Mutational analysis of an antibody interface with a DUF2993 protein

The starting design was an antibody Fv whose heavy chain (HC) and light chain (LC) sat against the strands and neighbouring loops of a DUF2993 domain-containing protein from Eubacteriales. All structures and effects on binding were computed predictions, not measurements.

Target: MSILDYLIHGNLVIRQEIINKFLKNLIQENRLVQDIELTISRGLINLEATLCSSEAPTYKVNLVMSLSNFAFNRNSRFVELPLQGPVLISYQGLNIKARLEVVMDPDPVARAETPENLLRLMEYLMIEEDKITIDFNQIPGFNQLLQKKLGFLLNNLEISRLELGEGMLIVQPSIKFF

Starting design: VH: QVQLQHSGGGLEQPGGSLRISCAASGFDVEWSVISWVRQAPGKGLQWVSTIRGIDGTTHYADSVRGRFTVSRDTSKNMVYLQMNSLRVEDTALYYCVKGRYFFAFWGQGTLVTVSS VL: DIQMTQSPATLSVSPGETVTLSCRASQSVGNRLAWYRHKAGQAPMILVSGASILQSGAPARFSGSGYGTEFTLTITSLQSEDFAVYYCLQSGVLPKTFGQGTKVEVK

Predicted starting complex, target first:
Amino acid sequence: MSILDYLIHGNLVIRQEIINKFLKNLIQENRLVQDIELTISRGLINLEATLCSSEAPTYKVNLVMSLSNFAFNRNSRFVELPLQGPVLISYQGLNIKARLEVVMDPDPVARAETPENLLRLMEYLMIEEDKITIDFNQIPGFNQLLQKKLGFLLNNLEISRLELGEGMLIVQPSIKFF
Amino acid sequence: QVQLQHSGGGLEQPGGSLRISCAASGFDVEWSVISWVRQAPGKGLQWVSTIRGIDGTTHYADSVRGRFTVSRDTSKNMVYLQMNSLRVEDTALYYCVKGRYFFAFWGQGTLVTVSS
Amino acid sequence: DIQMTQSPATLSVSPGETVTLSCRASQSVGNRLAWYRHKAGQAPMILVSGASILQSGAPARFSGSGYGTEFTLTITSLQSEDFAVYYCLQSGVLPKTFGQGTKVEVK
């Protein structure tokens, strides 16, 4: 399906399977994150990650989020995703509730002791008040993919509506000219 | 609604001590990162100190290290700045601010004046 | 410490004009940059975080851009409340440091 057809005439639907393919590529060289799976329902995103360490068994982390704010234009490409409950961690049959902001974002003074793959993640994620902000412009490969797909339209493309449907992301694009 | 209410402040002599306070509402200090930022007369903004609410870890600007102590009382939802061995250059409007990455929420400020 | 240099130091403009303020870092800070408006007698107000993320409550006439060492804040159609001092803050490298400020004043 051509993205240009939807830029002119209507809504773009991005199936969660497409988003999951991108996420799995994004973590491909990450030694901490073994797998990631995103499920979209009406108004909610469920994210499940399987983590491992060389010295510990694997564990699963589950997040449920909503969508509170976004922008997509030539200056800014971000989403804000408030958590809809605690982070659930499953480890060897135990289930633990945690707050993401305490776990994920170490004190900047202690950054030298932080694993490199977590530091890379923090370059495009900000976590505060149980809200995740993702800056898409900082995600590795994202701008190159957009430029390849959209070319000259990229700087004129905005998103006027972004919604979470059943199994899909619903996007209403618009084109802004001088 | 996030609010940061200052108390304390005032006039002190060089070498003296003063404590200023920040009362938080609309969020828990325990789960937050709180900083002090100051502005001397005619000058820009300067970061002074930071405290992590969860474990009490503190950080200080070099200009105040060893003289200032930041602390918190999570049961009262309060943050304090104890200022010892005050110098004339510590004269400033002191802000209590909330934010892990950026100073997103600011109190109204309290004036500390250090003069003979 | 990272030095943050703002330019111009003072900008004299009329209401309704569009202006661009600059902030330069002495070394890369990535996207860890925020912009603040500081009106006399009030606490600073955050306008932009992450170089380009407009904050809730900030007017839509503000926009930020940049990465690494070079950053700009653009204000379209200046309003009376926009005549103030503007600061950039980097939080990419400790200690967090502010620029010296740009004063925007009425012509």

Numbering is sequential along each chain, and residues without an HC or LC label belong to the target. CDR-H3 lay along M126 to E129, while CDR-H1 reached R99. On the LC side, CDR-L2 met S76 and F78, and CDR-L1 met M122 and Q138.

The first step combined two HC mutations, W to Q at position 31 and Y to F at position 101. The tryptophan had rested on R99; the tyrosine had touched D105, M126 and I127 and hydrogen-bonded to the I127 backbone. The pair underperformed the start in silico and could not be placed reliably on the target. Loss of the indole or the hydroxyl might have been responsible. The start remained the working design.

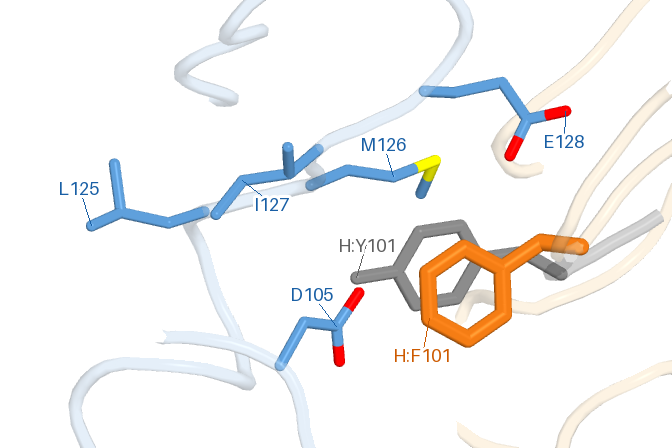
HC Y to F at position 101, with the old side chain gray, the new one orange, and target D105 and L125 to E128 blue. In every panel, a dashed line is a polar contact in that particular model; the text goes by what most predictions agree on, which may be fewer bonds.

Next came T to S at HC position 57, a CDR-H2 site without lasting target contact, and I to L at LC position 53, which had leaned on F78. This variant also underperformed in silico and was dropped. Its placement was uncertain, although altered branching beside F78 seemed the likelier cause.

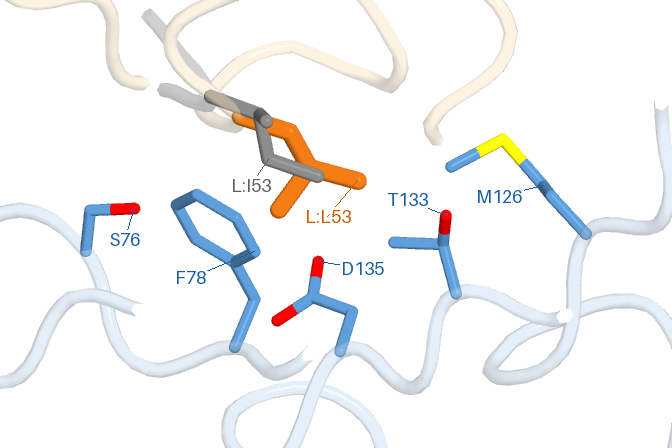
LC I to L at position 53, near target F78, M126 and T133.

The third step paired Y to L at HC position 101, removing the ring beside D105, M126 and I127, with L to F at LC position 94, a CDR-L3 site lacking steady contact. Predicted performance was about level, and neither mutation was kept. HC L101 made a backbone hydrogen bond to E128, while LC F94 found no stable partner. HC R100 picked up a bond to the I127 backbone, possibly compensating for the tyrosine.

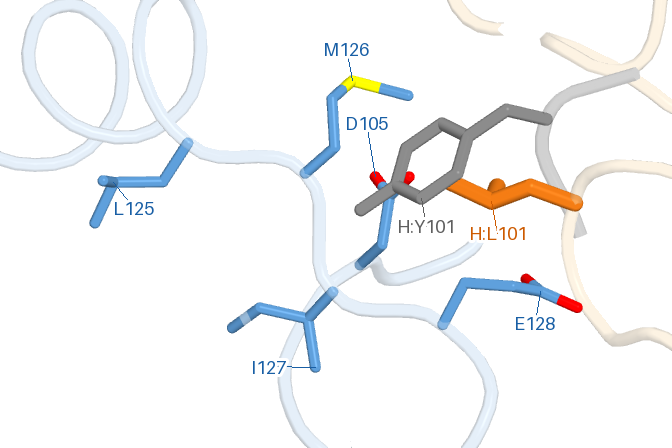
HC Y to L at position 101, near target D105, M126, I127 and E128.

The isoleucine against F78 was then mutated alone, I to M at LC position 53. The result outperformed the start in silico and became the working design. Methionine retained F78 and also reached M126 and T133, suggesting that a long, flexible side chain fitted this largely nonpolar patch. Elsewhere, LC L54 gained a backbone hydrogen bond to N69, LC L94 met D107, and HC R100 settled against E128.

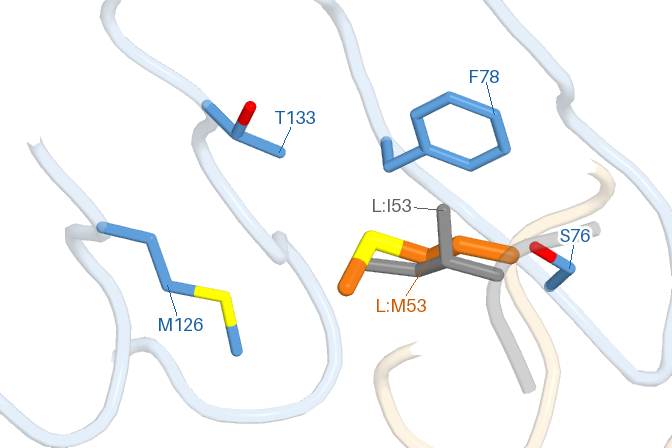
LC I to M at position 53, near target S76, F78, M126 and T133.

The fifth step introduced R to H at both HC position 100 and LC position 32. The HC arginine had lain along V102 to M104 and E128, hydrogen-bonding with V102 and E128; the LC arginine had bonded to the M122 backbone. The variant underperformed by a wide margin in silico and was discarded, with no dependable pose. Shorter, mostly neutral histidines may have lacked the reach or charge for this acidic surface, but the two effects could not be separated.

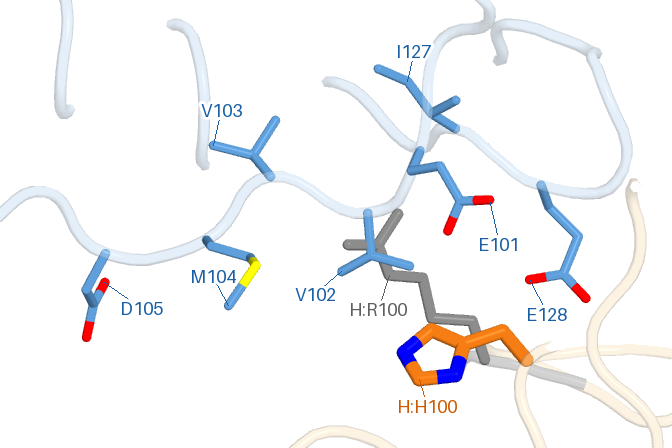
HC R to H at position 100, near target E101 to D105 and E128.

Two HC mutations followed, S to R at position 32 and K to R at position 98. The CDR-H1 serine had hydrogen-bonded to E129, and the CDR-H3 lysine had formed salt bridges with E128 and E129. Together they outperformed the working design in silico and were carried forward. HC R32 lay against E129 and paired with D130, despite the nearby positive charge of R99, while HC R98 both pressed against E129 and paired with it. HC R100 gained a salt bridge to D105, although CDR-H3 lost bonds to the V102 and I127 backbones. Broad guanidinium groups plausibly suited the acidic loop.

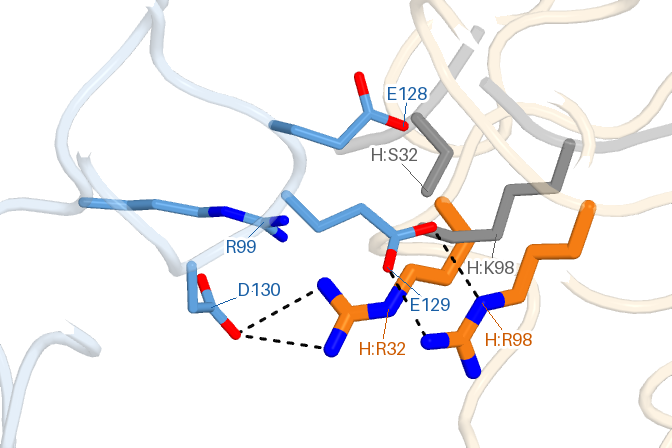
HC S to R at position 32 and K to R at position 98, near target R99 and E128 to D130.

In the seventh step, M to V at LC position 53 replaced a side chain that now spanned F78, M126, T133 and D135. Valine underperformed in silico, so methionine stayed. The shorter, branched residue touched only F78 and E80, supporting the inference that reach across this patch mattered.

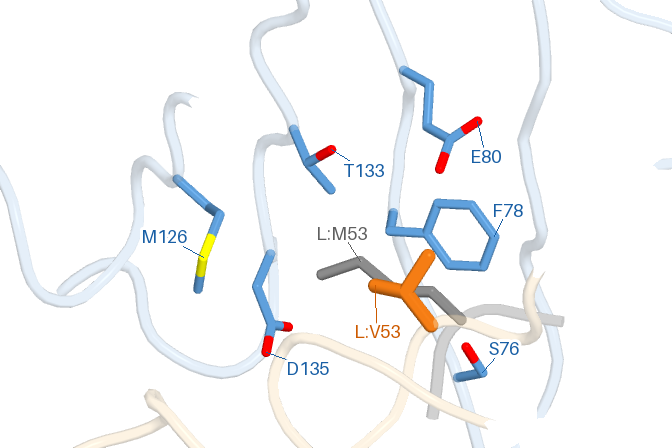
LC M to V at position 53, near target F78, E80, M126, T133 and D135.

The mutation R to V at HC position 100 replaced an arginine with salt bridges to E101 and D105 and a backbone hydrogen bond to E128. It roughly matched the working design in silico and was not adopted. Valine preserved the backbone bond and nestled against E128, so positive charge appeared dispensable here.

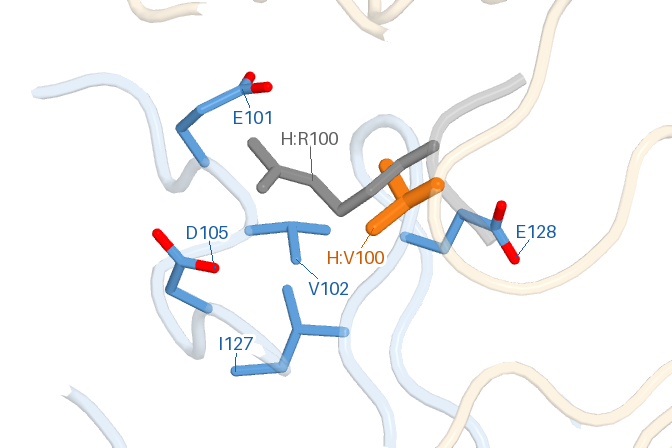
HC R to V at position 100, near target E101, D105 and E128.

The ninth step, R to K at HC position 98, reverted the arginine that lay against E129 and paired with its charge. In silico the reversion underperformed, and arginine was retained. Lysine kept the salt bridge but lost the close packing, while neighbouring HC contacts rearranged. Arginine thus appeared to contribute through shape as well as charge.

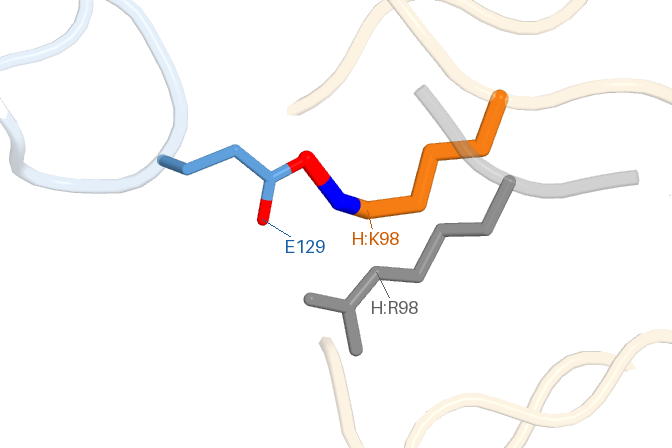
HC R to K at position 98, beside target E129.

The LC then received R to G at position 32, where arginine had rested on M126, and S to M at position 52, where serine had touched and hydrogen-bonded to S76. This combination heavily underperformed in silico and was set aside. No reliable complex emerged; removal of the arginine side chain, loss of the serine hydroxyl, or both could have been the cause.

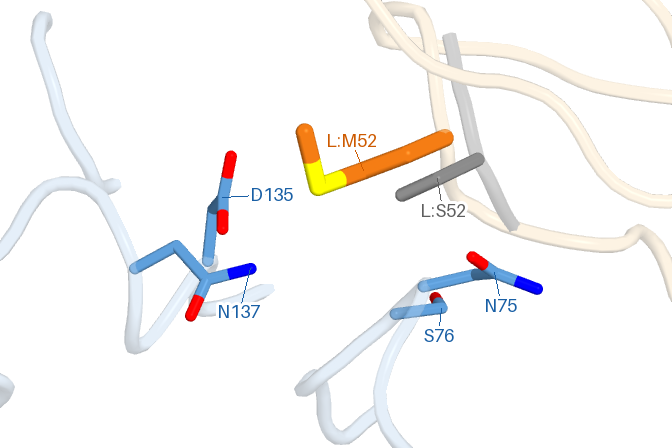
LC S to M at position 52, near target N75, S76, D135 and N137.

With Y to W at HC position 101, a larger ring replaced one that touched M126 and E128, at a position whose backbone bonded to E128. The two designs performed comparably in silico, and tyrosine stayed. Tryptophan kept those contacts, added M104, D105 and P106, and bonded to the I127 backbone. The contacts did not explain why this wider footprint brought no gain.

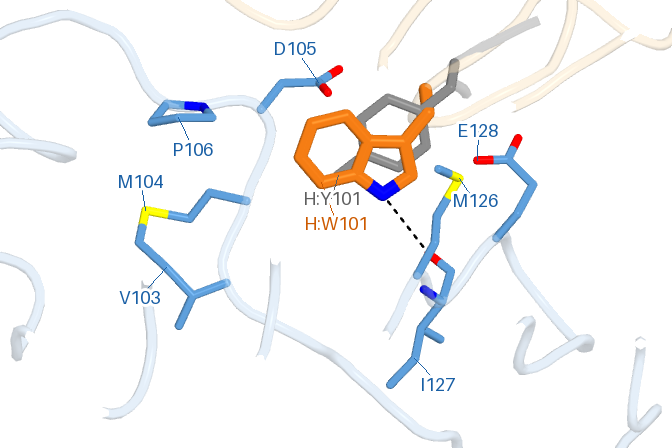
HC Y to W at position 101, near target V103 to P106 and M126 to E128.

The twelfth step was W to Y at HC position 31, where tryptophan lay on R99 and bonded to it through the backbone. The prediction was essentially unchanged, and the working design stood. Tyrosine only grazed R99, suggesting that close contact there contributed little.

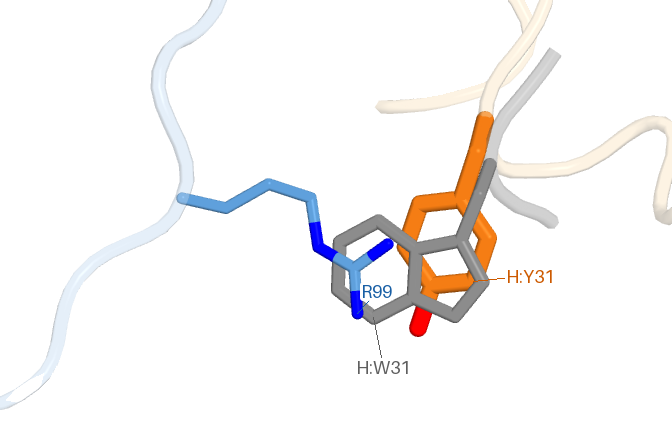
HC W to Y at position 31, beside target R99.

The next step joined G to R at HC position 99 with L to N at LC position 54. The glycine had only brushed E128 and E129, and the leucine N69. The variant underperformed severely in silico, gave no trustworthy pose and was abandoned. Despite the nearby acids, arginine may have crowded CDR-H3 or distorted its backbone, although the polar substitution in CDR-L2 could also have been responsible.

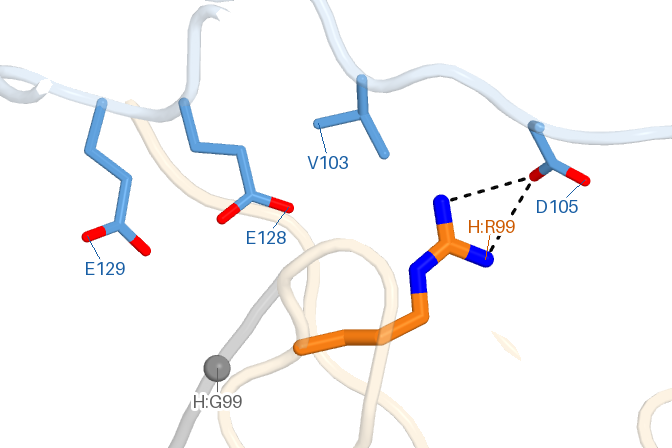
HC G to R at position 99, near target V103, D105, E128 and E129.

The mutation S to H at LC position 52 replaced the serine whose packing and hydrogen bonds were confined to S76. Histidine outperformed serine in silico and was kept. It preserved the S76 interactions, lay against F78, D135 and N137, and hydrogen-bonded to the latter two. HC F102 also gained a backbone bond to E128. A ring able both to pack and to hydrogen-bond probably suited this mixed aromatic and polar site.

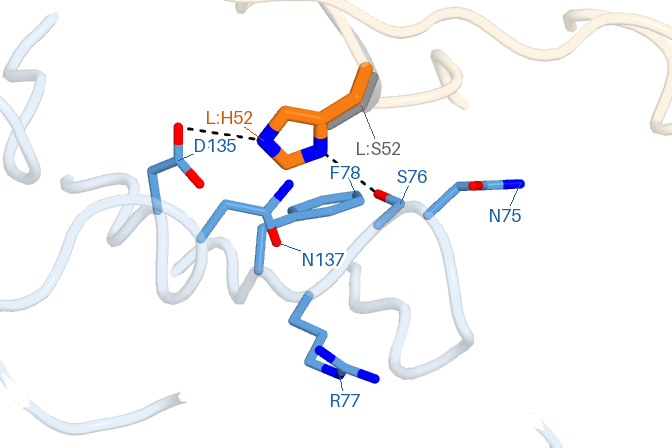
LC S to H at position 52, near target S76, F78, D135 and N137.

This design was the best overall. Carrying HC R32, HC R98, LC H52 and LC M53, it far outperformed the start in silico and had a confidently predicted interface.

Final design: VH: QVQLQHSGGGLEQPGGSLRISCAASGFDVEWRVISWVRQAPGKGLQWVSTIRGIDGTTHYADSVRGRFTVSRDTSKNMVYLQMNSLRVEDTALYYCVRGRYFFAFWGQGTLVTVSS VL: DIQMTQSPATLSVSPGETVTLSCRASQSVGNRLAWYRHKAGQAPMILVSGAHMLQSGAPARFSGSGYGTEFTLTITSLQSEDFAVYYCLQSGVLPKTFGQGTKVEVK

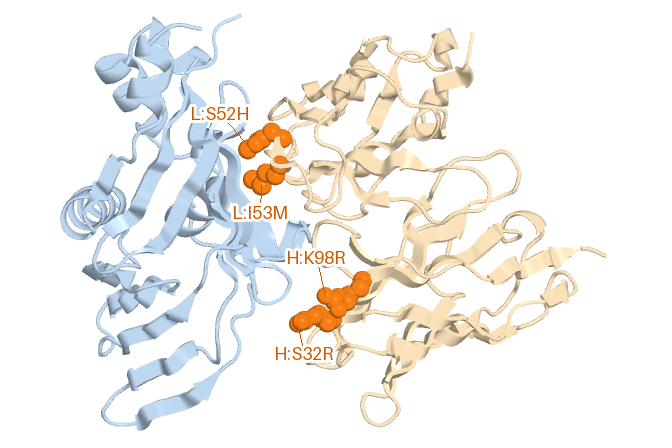
The final complex, with the target pale blue, the binder pale orange and side chains differing from the start as orange spheres.

Overall, the predictions favored a binder that engaged two regions. At the acidic stretch from E128 to D130, they preferred arginine to lysine at HC position 98; it was accompanied by HC R32, whose separate contribution was not established. HC positions 100 to 102 held E128 through backbone hydrogen bonds, which may explain why valine was tolerated at HC 100, and leucine or tryptophan at HC 101. Around F78, the predictions favored a long, flexible nonpolar side chain at LC 53, reaching M126 and T133, and a hydrogen-bonding ring at LC 52, reaching D135 and N137. They disfavored a short, branched residue at LC 53. Paired mutations also argued, less conclusively, against replacing LC R32, adding bulk at HC G99 or making LC L54 polar.